# Fitting a helical minibinder to a cellulose binding domain-containing protein

How can two helices cover a surface where hydrophobic side chains lie among charges of both signs? Burying the former is generally rewarded, but a charge stripped of water needs a partner. This is the problem posed by a site on a cellulose binding domain-containing protein from Micromonospora. Every structure and outcome here comes from a predictive model, and no binding has been measured.

Target sequence: MVARYETDSSRLFGYTGEIVVGNPGDAPVADWAVVVTLAEGTTVDDVDGANWRQDGRAITFTGAAVAAGGSRTISFDVRDSRPKAREPESCTIGGQPCAGL

Starting binder, 94 residues: PSYKQQLDALIEKGAKVFVILERLQRMRKRVERRVKREGHVSKEDARELKIIARPMDKYNKQMRPIDKEYDRVEALYNVQEAATGGGSSKNNNN

Structure prediction before any mutation:
Amino acid sequence: MVARYETDSSRLFGYTGEIVVGNPGDAPVADWAVVVTLAEGTTVDDVDGANWRQDGRAITFTGAAVAAGGSRTISFDVRDSRPKAREPESCTIGGQPCAGL
Amino acid sequence: PSYKQQLDALIEKGAKVFVILERLQRMRKRVERRVKREGHVSKEDARELKIIARPMDKYNKQMRPIDKEYDRVEALYNVQEAATGGGSSKNNNN
Repeated sequence: MVARYETDSSRLFGYTGEIVVGNPGDAPVADWAVVVTLAEGTTVDDVDGANWRQDGRAITFTGAAVAAGGSRTISFDVRDSRPKAREPESCTIGGQPCAGL
Repeated sequence: PSYKQQLDALIEKGAKVFVILERLQRMRKRVERRVKREGHVSKEDARELKIIARPMDKYNKQMRPIDKEYDRVEALYNVQEAATGGGSSKNNNN
């Protein structure tokens, strides 16, 4: 499993992040998880395309199985007390770094 | 005032509103977690959500023009920096 992160848009005290989760393998993957670590003082308002839970600064995204060669797009909104914050501190899938960070 | 000074002033103004919105968001999340735990919305829960919703709407409305003005002034600042050969996309959030 691989993932690519991109900040879709920014605003003064927040941003929208996008993660494309890809399955380059030859079998479906159901147990994928993306972990995004946010900067201190940030919160997530909304998520589309995945289930999610927050544990401190870490947000874990999960969802439906990704077919062989398929992909899934996750979108999430962040509120951040730092002006013009643009991206999370880290993003991983299965312990491997997401591209784009 | 310079574009940089205008941007700094907008950050300061927005930060005051943002602190209030964050407090209201936490209050709303507490009620929403209670509703989820209870499996229904009580009369008291509905009243609390209504009390939170009015000021949240007010301060969201205050934030929108600040955010819009920040984007406008930032664009002018970036054009000015490109024209003067100072050219970097230097981040001005401090």

On the binder's first helix, Ile11 rests on target Pro83, Phe18 lies against target Phe13 and its neighbors, and Glu22 and Gln25 meet target Arg79. On the second, Met63, Asp67 and Tyr70 cover target Arg11, Leu12 and Phe13, while Glu74 pairs with target Lys84.

Each mutant is made from the running best and compared with it. Residues belong to the binder unless marked as the target's.

## Mutant 1

Gln25 to Asn shortens a side chain lying against target Arg79, and Ile66 to Val trims one that grazes target Leu12. The modelled interface improves, and both replacements enter the running best. Neither new residue makes much contact, but Arg28 gains a salt bridge to target Asp45, which may outweigh its new proximity to target Arg79.

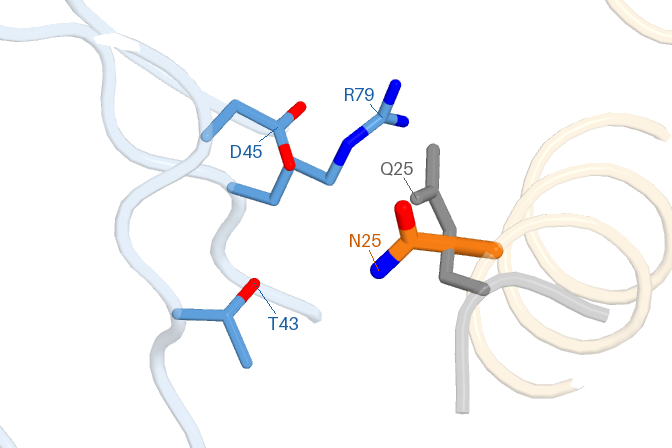
Gln25 to Asn near target Thr43, Asp45 and Arg79, with the old side chain gray, the new one orange and target residues blue. In every panel, a dashed line is a polar contact in that particular model; some don't hold up in repeat predictions, and the text doesn't count them.

## Mutant 2

Leu21 to Val changes a residue with no lasting contact, while Glu22 to Gln neutralizes the partner of target Arg79. The pair is computed to be unfavorable and is dropped. Val21 only brushes that arginine and Gln22 leaves it, so an unpaired charge is the likely cost.

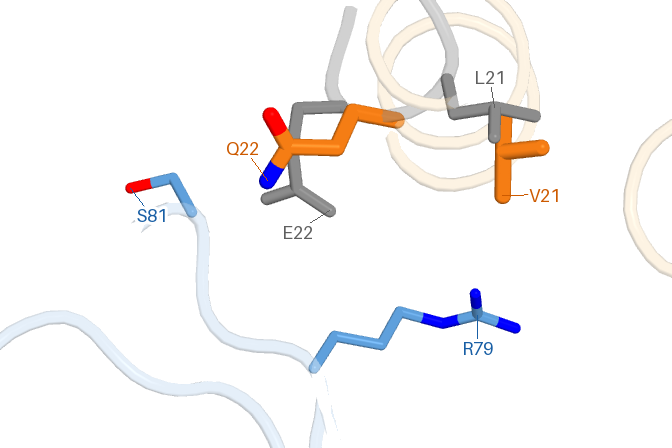
Glu22 to Gln and Leu21 to Val beside target Arg79 and Ser81.

## Mutant 3

Asn25 to Asp adds a charge near target Asp45 and Arg79. Asp67 to Glu lengthens a residue bonded to the backbone of target Leu12, and Glu74 to Val removes the partner of target Lys84. By the model, binding becomes far less likely, and the running best stands. No reliable placement emerges, so contacts cannot identify the cause.

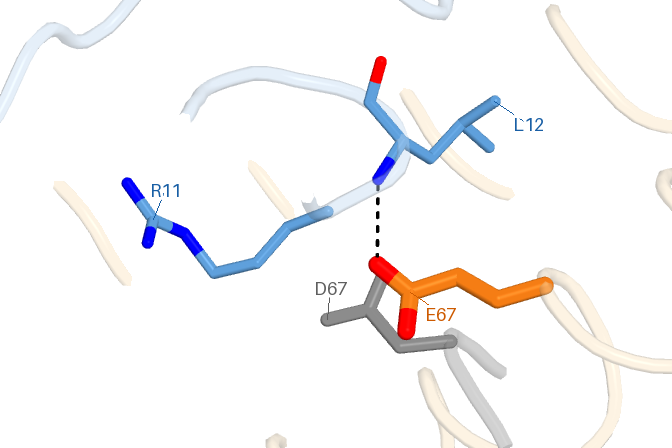
Asp67 to Glu with target Arg11 and Leu12.

## Mutant 4

Gly14 to Trp and Lys29 to Val alter residues that skim target Phe13 and Val44, respectively. The modelled interface deteriorates sharply, and neither is kept. The binder's position becomes uncertain, perhaps because an indole ring cannot fit where glycine sits.

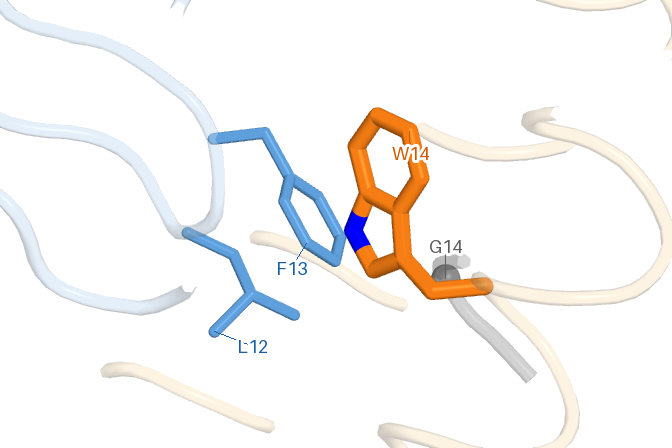
Gly14 to Trp, overlaid on the earlier pose, near target Leu12 and Phe13.

## Mutant 5

Ile11 to Leu reshapes the contact with target Pro83, and Phe18 to Leu removes a ring spanning target Phe13, Arg79, Asp80 and Ser81. Computed to be strongly unfavorable, the mutant is discarded. Leu11 additionally reaches target Leu12 and Phe13, but Leu18 misses target Asp80. Glu22 and Arg28 also lose their salt bridges, which probably outweighs the extra packing.

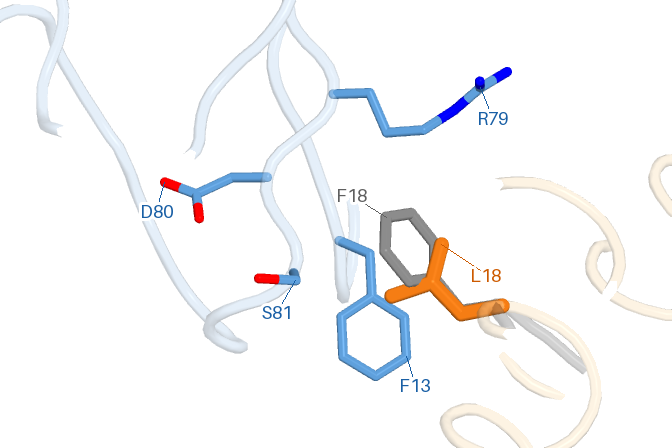
Phe18 to Leu among target Phe13, Arg79, Asp80 and Ser81.

## Mutant 6

Arg26 to Asp and Ser89 to Leu change residues without steady contacts, and Lys29 to Leu changes one grazing target Val44. The model makes this mutant more likely to bind, and it becomes the running best.

Asp26 forms a salt bridge with target Arg79, while Leu29 and Asn25 settle against target Asp45. Arg28 trades its salt bridge for a bond to that aspartate's backbone and no longer crowds the target arginine. Less positive charge around target Arg79 plausibly helps. Leu89, in a loop, stays out of contact.

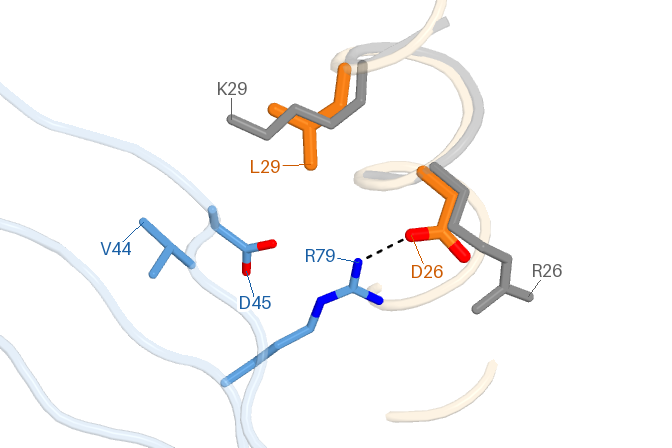
Lys29 to Leu and Arg26 to Asp near target Val44, Asp45 and Arg79, with the old binder overlaid on the new pose.

## Mutant 7

Glu22 to Lys reverses a charge paired with target Arg79, and Tyr70 to Glu removes a ring resting on target Leu12 and Lys84. Predicted binding is much less likely, and both are rejected. The model finds no dependable arrangement; repulsion and lost hydrophobic cover could each contribute.

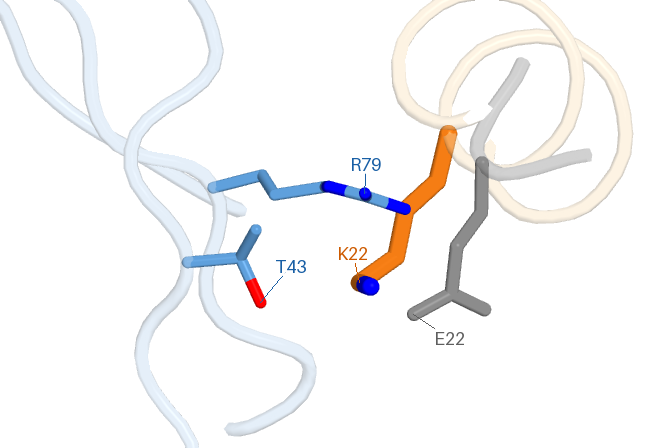
Glu22 to Lys, overlaid on the earlier pose, beside target Thr43 and Arg79.

## Mutant 8

Phe18 to Asn puts a small amide in place of the ring beside target Phe13, and Glu22 to Ser removes an acid paired with target Arg79. The modelled interface improves, and both replacements carry forward.

Asn18 still touches target Phe13 and hydrogen-bonds to the backbone of target Asp80, while Ser22 lies against target Arg79. Ala15 now reaches target Phe13 and Leu29 reaches target Trp52, although Asp67 leaves target Arg11. The new bond may seat the helix better, with Asp26 making the acid at position 22 dispensable.

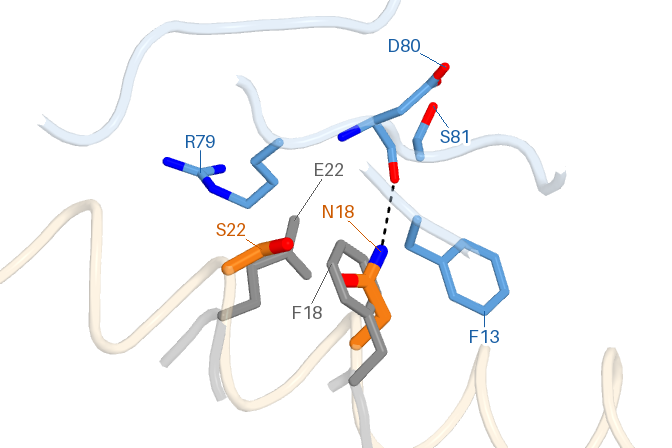
Phe18 to Asn and Glu22 to Ser with target Phe13, Arg79, Asp80 and Ser81.

## Mutant 9

Ile11 to Gln puts a polar group by target Leu12 and Pro83, Asp26 to Gln neutralizes the partner of target Arg79, and Arg28 to Lys alters the donor to target Asp45's backbone. The combination is computed to be very unfavorable and is set aside. Gln11 loses target Leu12, Gln26 disengages and Lys28 makes only glancing contact. New hydrogen bonds from Asn18 and Asn25 apparently cannot compensate.

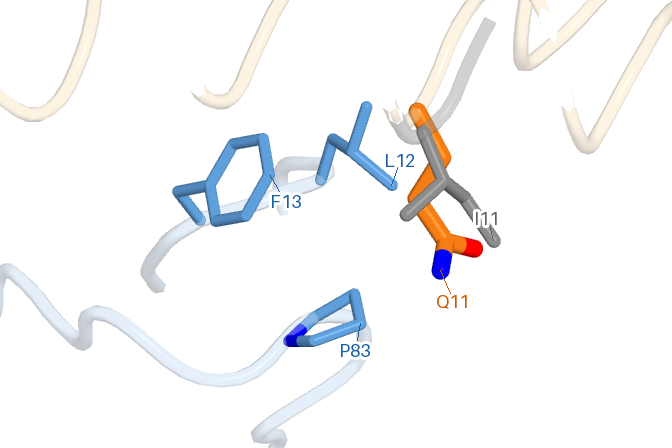
Ile11 to Gln near target Leu12, Phe13 and Pro83.

## Mutant 10

Arg64 to Ala and Ala75 to Val affect second-helix residues that do not engage the target. The modelled interface is essentially unchanged, and the running best stays. The new residues make no steady contact either, which probably explains the indifference.

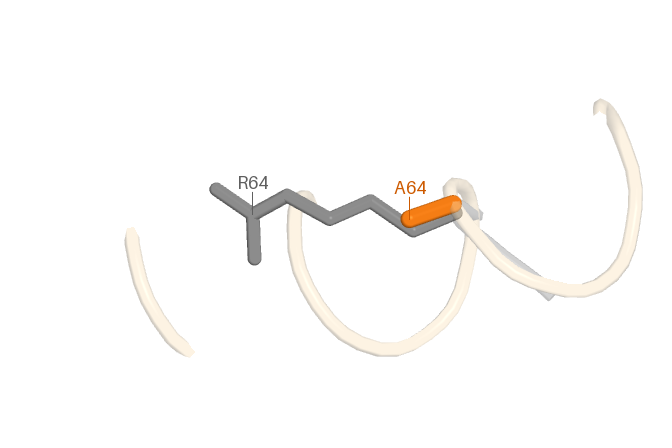
Arg64 to Ala, with no target residue near enough to draw.

## Mutant 11

Leu10 to Phe enlarges a residue brushing target Leu12, and Asp26 to Lys reverses the charge facing target Arg79. By the model this mutant is far less likely to bind, so it is dropped. Phe10 remains marginal, Lys26 finds no partner, and the binder shifts, detaching Ala15 and Ser22. The broken salt bridge is the likelier cause.

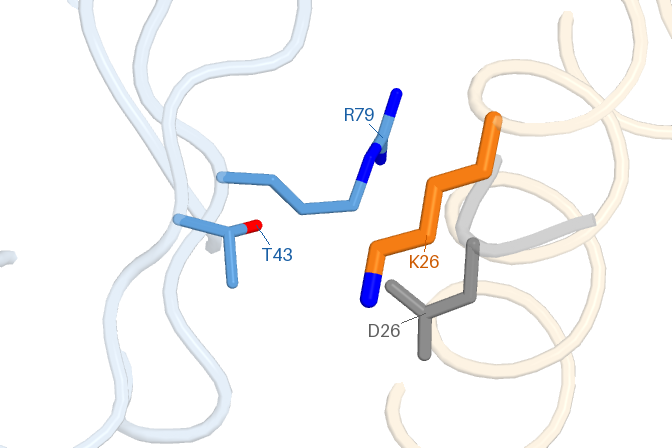
Asp26 to Lys beside target Thr43 and Arg79.

## Mutant 12

Ser22 to Thr adds a methyl by target Arg79, Val66 to Ile adds one near target Leu12, and Tyr70 to Pro removes the ring on target Leu12 and Lys84. A large deterioration of the modelled interface leaves the running best in place. Ile66 packs more closely, but Pro70 only grazes target Ser10, and the shifted binder loses the Asp26 and Glu74 salt bridges. Proline may distort the second helix.

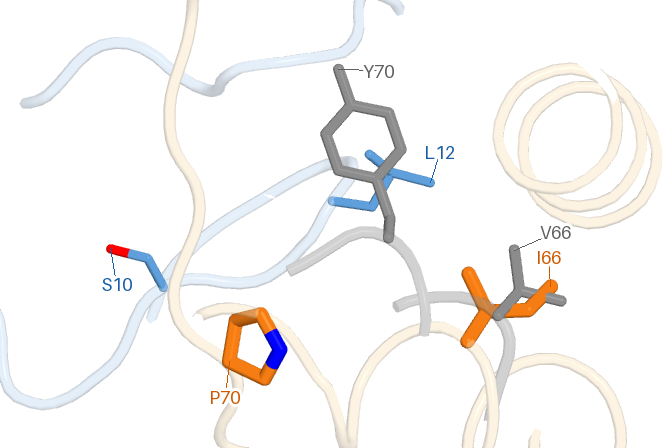
Tyr70 to Pro and Val66 to Ile near target Ser10 and Leu12, with the old binder overlaid on the new pose.

## Mutant 13

Ala15 to Ile and Met63 to Trp enlarge residues touching target Phe13, while Ser22 to Gln extends one on target Arg79. The result is computed to be highly unfavorable, and none is retained. Gln22 bonds to the backbone of target Gly41 and Arg79, and Trp63 moves to target Arg11, but Asp26 loses its salt bridge. The added bulk seems to displace the binder.

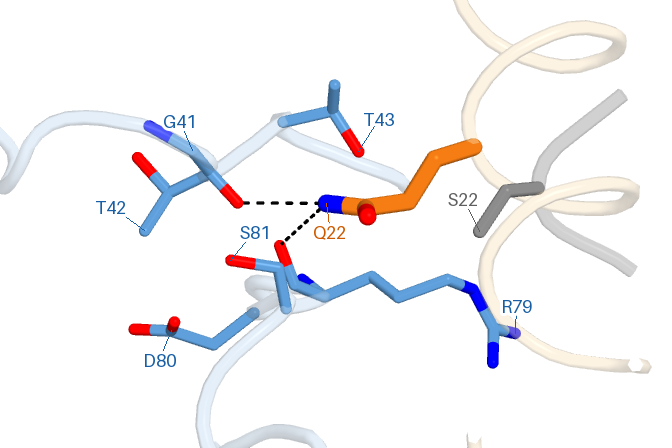
Ser22 to Gln among target Gly41, Thr42, Thr43, Arg79, Asp80 and Ser81.

## Mutant 14

Gly14 to Ala adds a methyl near target Phe13, and Leu29 to Lys restores a charge where leucine meets target Asp45 and Trp52. The modelled interface deteriorates greatly, and the running best holds. Ala14 presses on target Phe13. Lys29 pairs with target Asp45 but leaves target Trp52 and approaches target Arg79. Crowding or repulsion may be responsible, though the mixed contacts do not settle it.

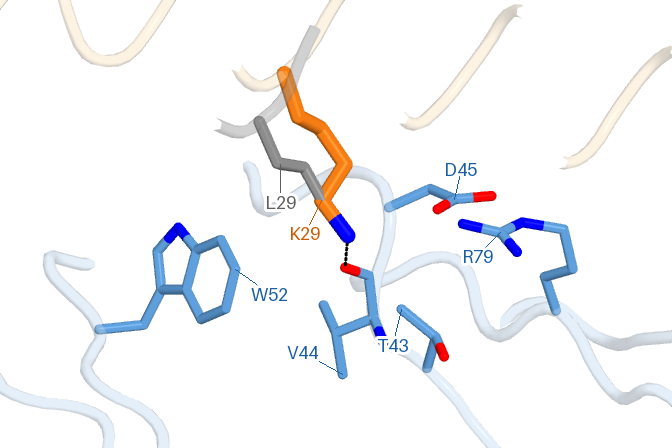
Leu29 to Lys with target Thr43, Val44, Asp45, Trp52 and Arg79.

## Mutant 15

Asn18 to Gly deletes the side chain meeting target Phe13 and Asp80, and Glu74 to Asp shortens the partner of target Lys84. Binding is predicted to be far less likely, so neither stays. The binder has no trustworthy placement, possibly because glycine loosens the helix or aspartate lacks reach.

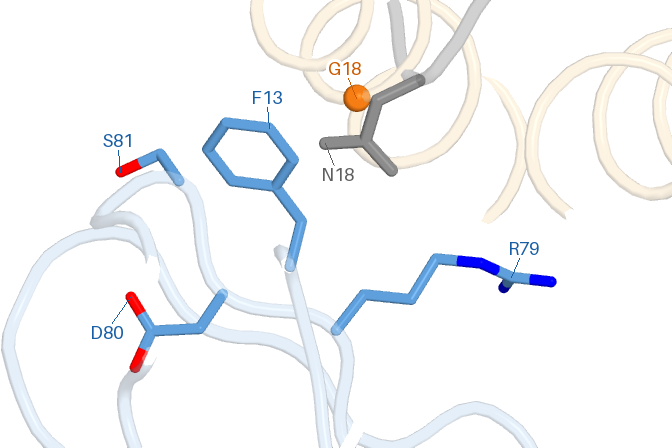
Asn18 to Gly near target Phe13, Arg79, Asp80 and Ser81.

## Mutant 16

Leu10 to Tyr and Arg33 to Asn alter light contacts, the former with target Leu12 and the latter with target Trp52 and Gln54. Asn18 to Lys changes the residue bonded to target Asp80. The model finds the set strongly unfavorable, and it is discarded. Lys18 still packs but lacks the backbone bond, while Ala15, Ser22 and Asn25 lose packing contacts, suggesting a poorly seated helix despite new polar contacts elsewhere.

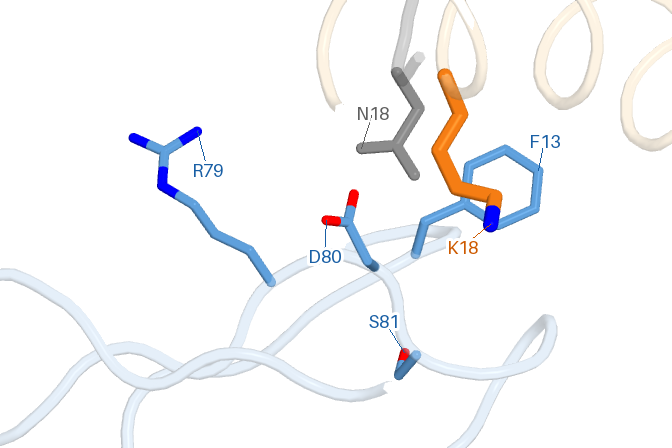
Asn18 to Lys among target Phe13, Arg79, Asp80 and Ser81.

## Mutant 17

Gly14 to Ser adds a side chain near target Phe13, and Glu74 to Arg reverses the charge paired with target Lys84. The modelled interface deteriorates severely, and both are rejected. With no convincing complex predicted, repulsion and crowding remain conjectures.

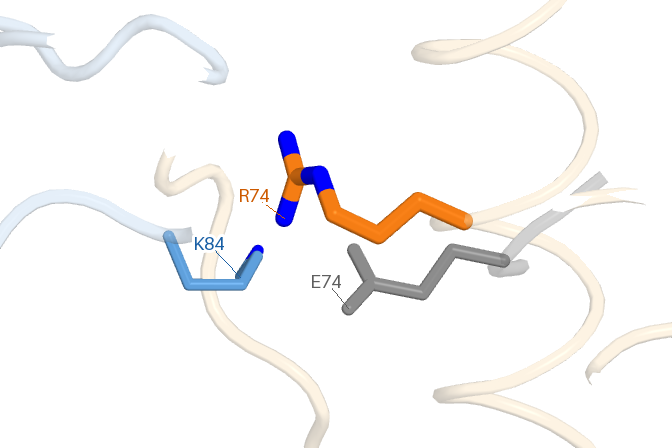
Glu74 to Arg, overlaid on the earlier pose, beside target Lys84.

## Mutant 18

Ala15 to Pro and Asn18 to Thr change residues on target Phe13, and Arg28 to Ser shortens the donor to target Asp45's backbone. The mutant is much less likely to bind, by the model, and is not kept. Its position is unresolved; proline and threonine, both poor helix formers, may destabilize the first helix.

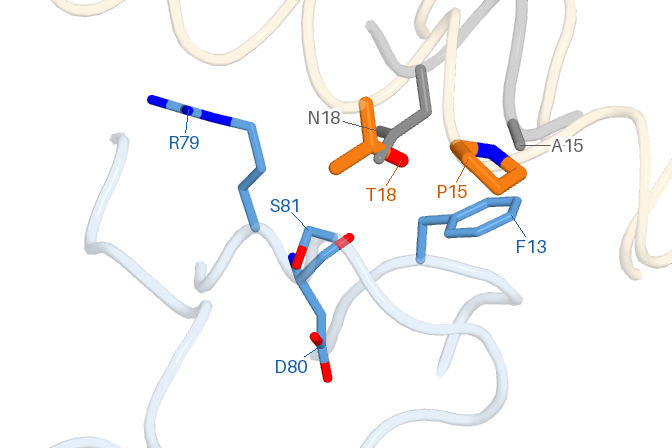
Asn18 to Thr and Ala15 to Pro, overlaid on the earlier pose, near target Phe13, Arg79, Asp80 and Ser81.

## Mutant 19

Asn25 to His enlarges a residue on target Asp45, and Asp26 to Arg restores the original residue in place of target Arg79's partner. This pair is computed to be very unfavorable and is dropped. His25 hydrogen-bonds to target Asp45, but Arg26 disengages, and Ala15, Arg28 and Leu29 lose contacts. Again, the missing acid probably matters.

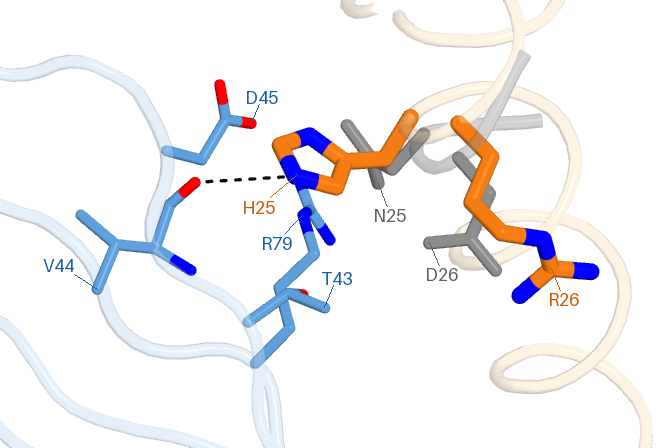
Asn25 to His and Asp26 to Arg with target Thr43, Val44, Asp45 and Arg79.

## What the target asks of a binder

The best design is mutant 8, whose confidently modelled interface improves greatly on the start. It carries Phe18 to Asn, Glu22 to Ser, Gln25 to Asn, Arg26 to Asp, Lys29 to Leu, Ile66 to Val and Ser89 to Leu.

Final sequence: PSYKQQLDALIEKGAKVNVILSRLNDMRLRVERRVKREGHVSKEDARELKIIARPMDKYNKQMRPVDKEYDRVEALYNVQEAATGGGSLKNNNN

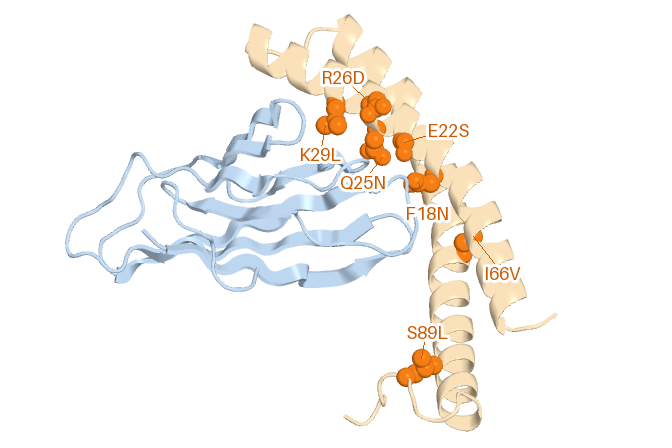
The final complex, with the target pale blue, the binder pale orange and side chains that differ from the start as orange spheres.

Every mutant combines replacements, so individual preferences are inferences. Most consistently, the predictions favor an acid facing target Arg79, supplied here by Asp26 with a small Ser22 alongside. They also favor hydrogen bonds to the target's backbone, from Asn18 to target Asp80, Arg28 to target Asp45 and Asp67 to target Leu12. Glu74 provides the countercharge for target Lys84.

Around these anchors, the predictions favor uncharged packing: Ile11 and Tyr70 by target Leu12, Ala15 and Met63 on target Phe13, Asn25 on target Asp45, and Leu29 reaching target Trp52. They weigh against any side chain at position 14, positive charge at positions 18, 22, 26, 29 and 74, proline in the contacting helices, and bulk that gains local contacts at the expense of the salt bridge to target Arg79.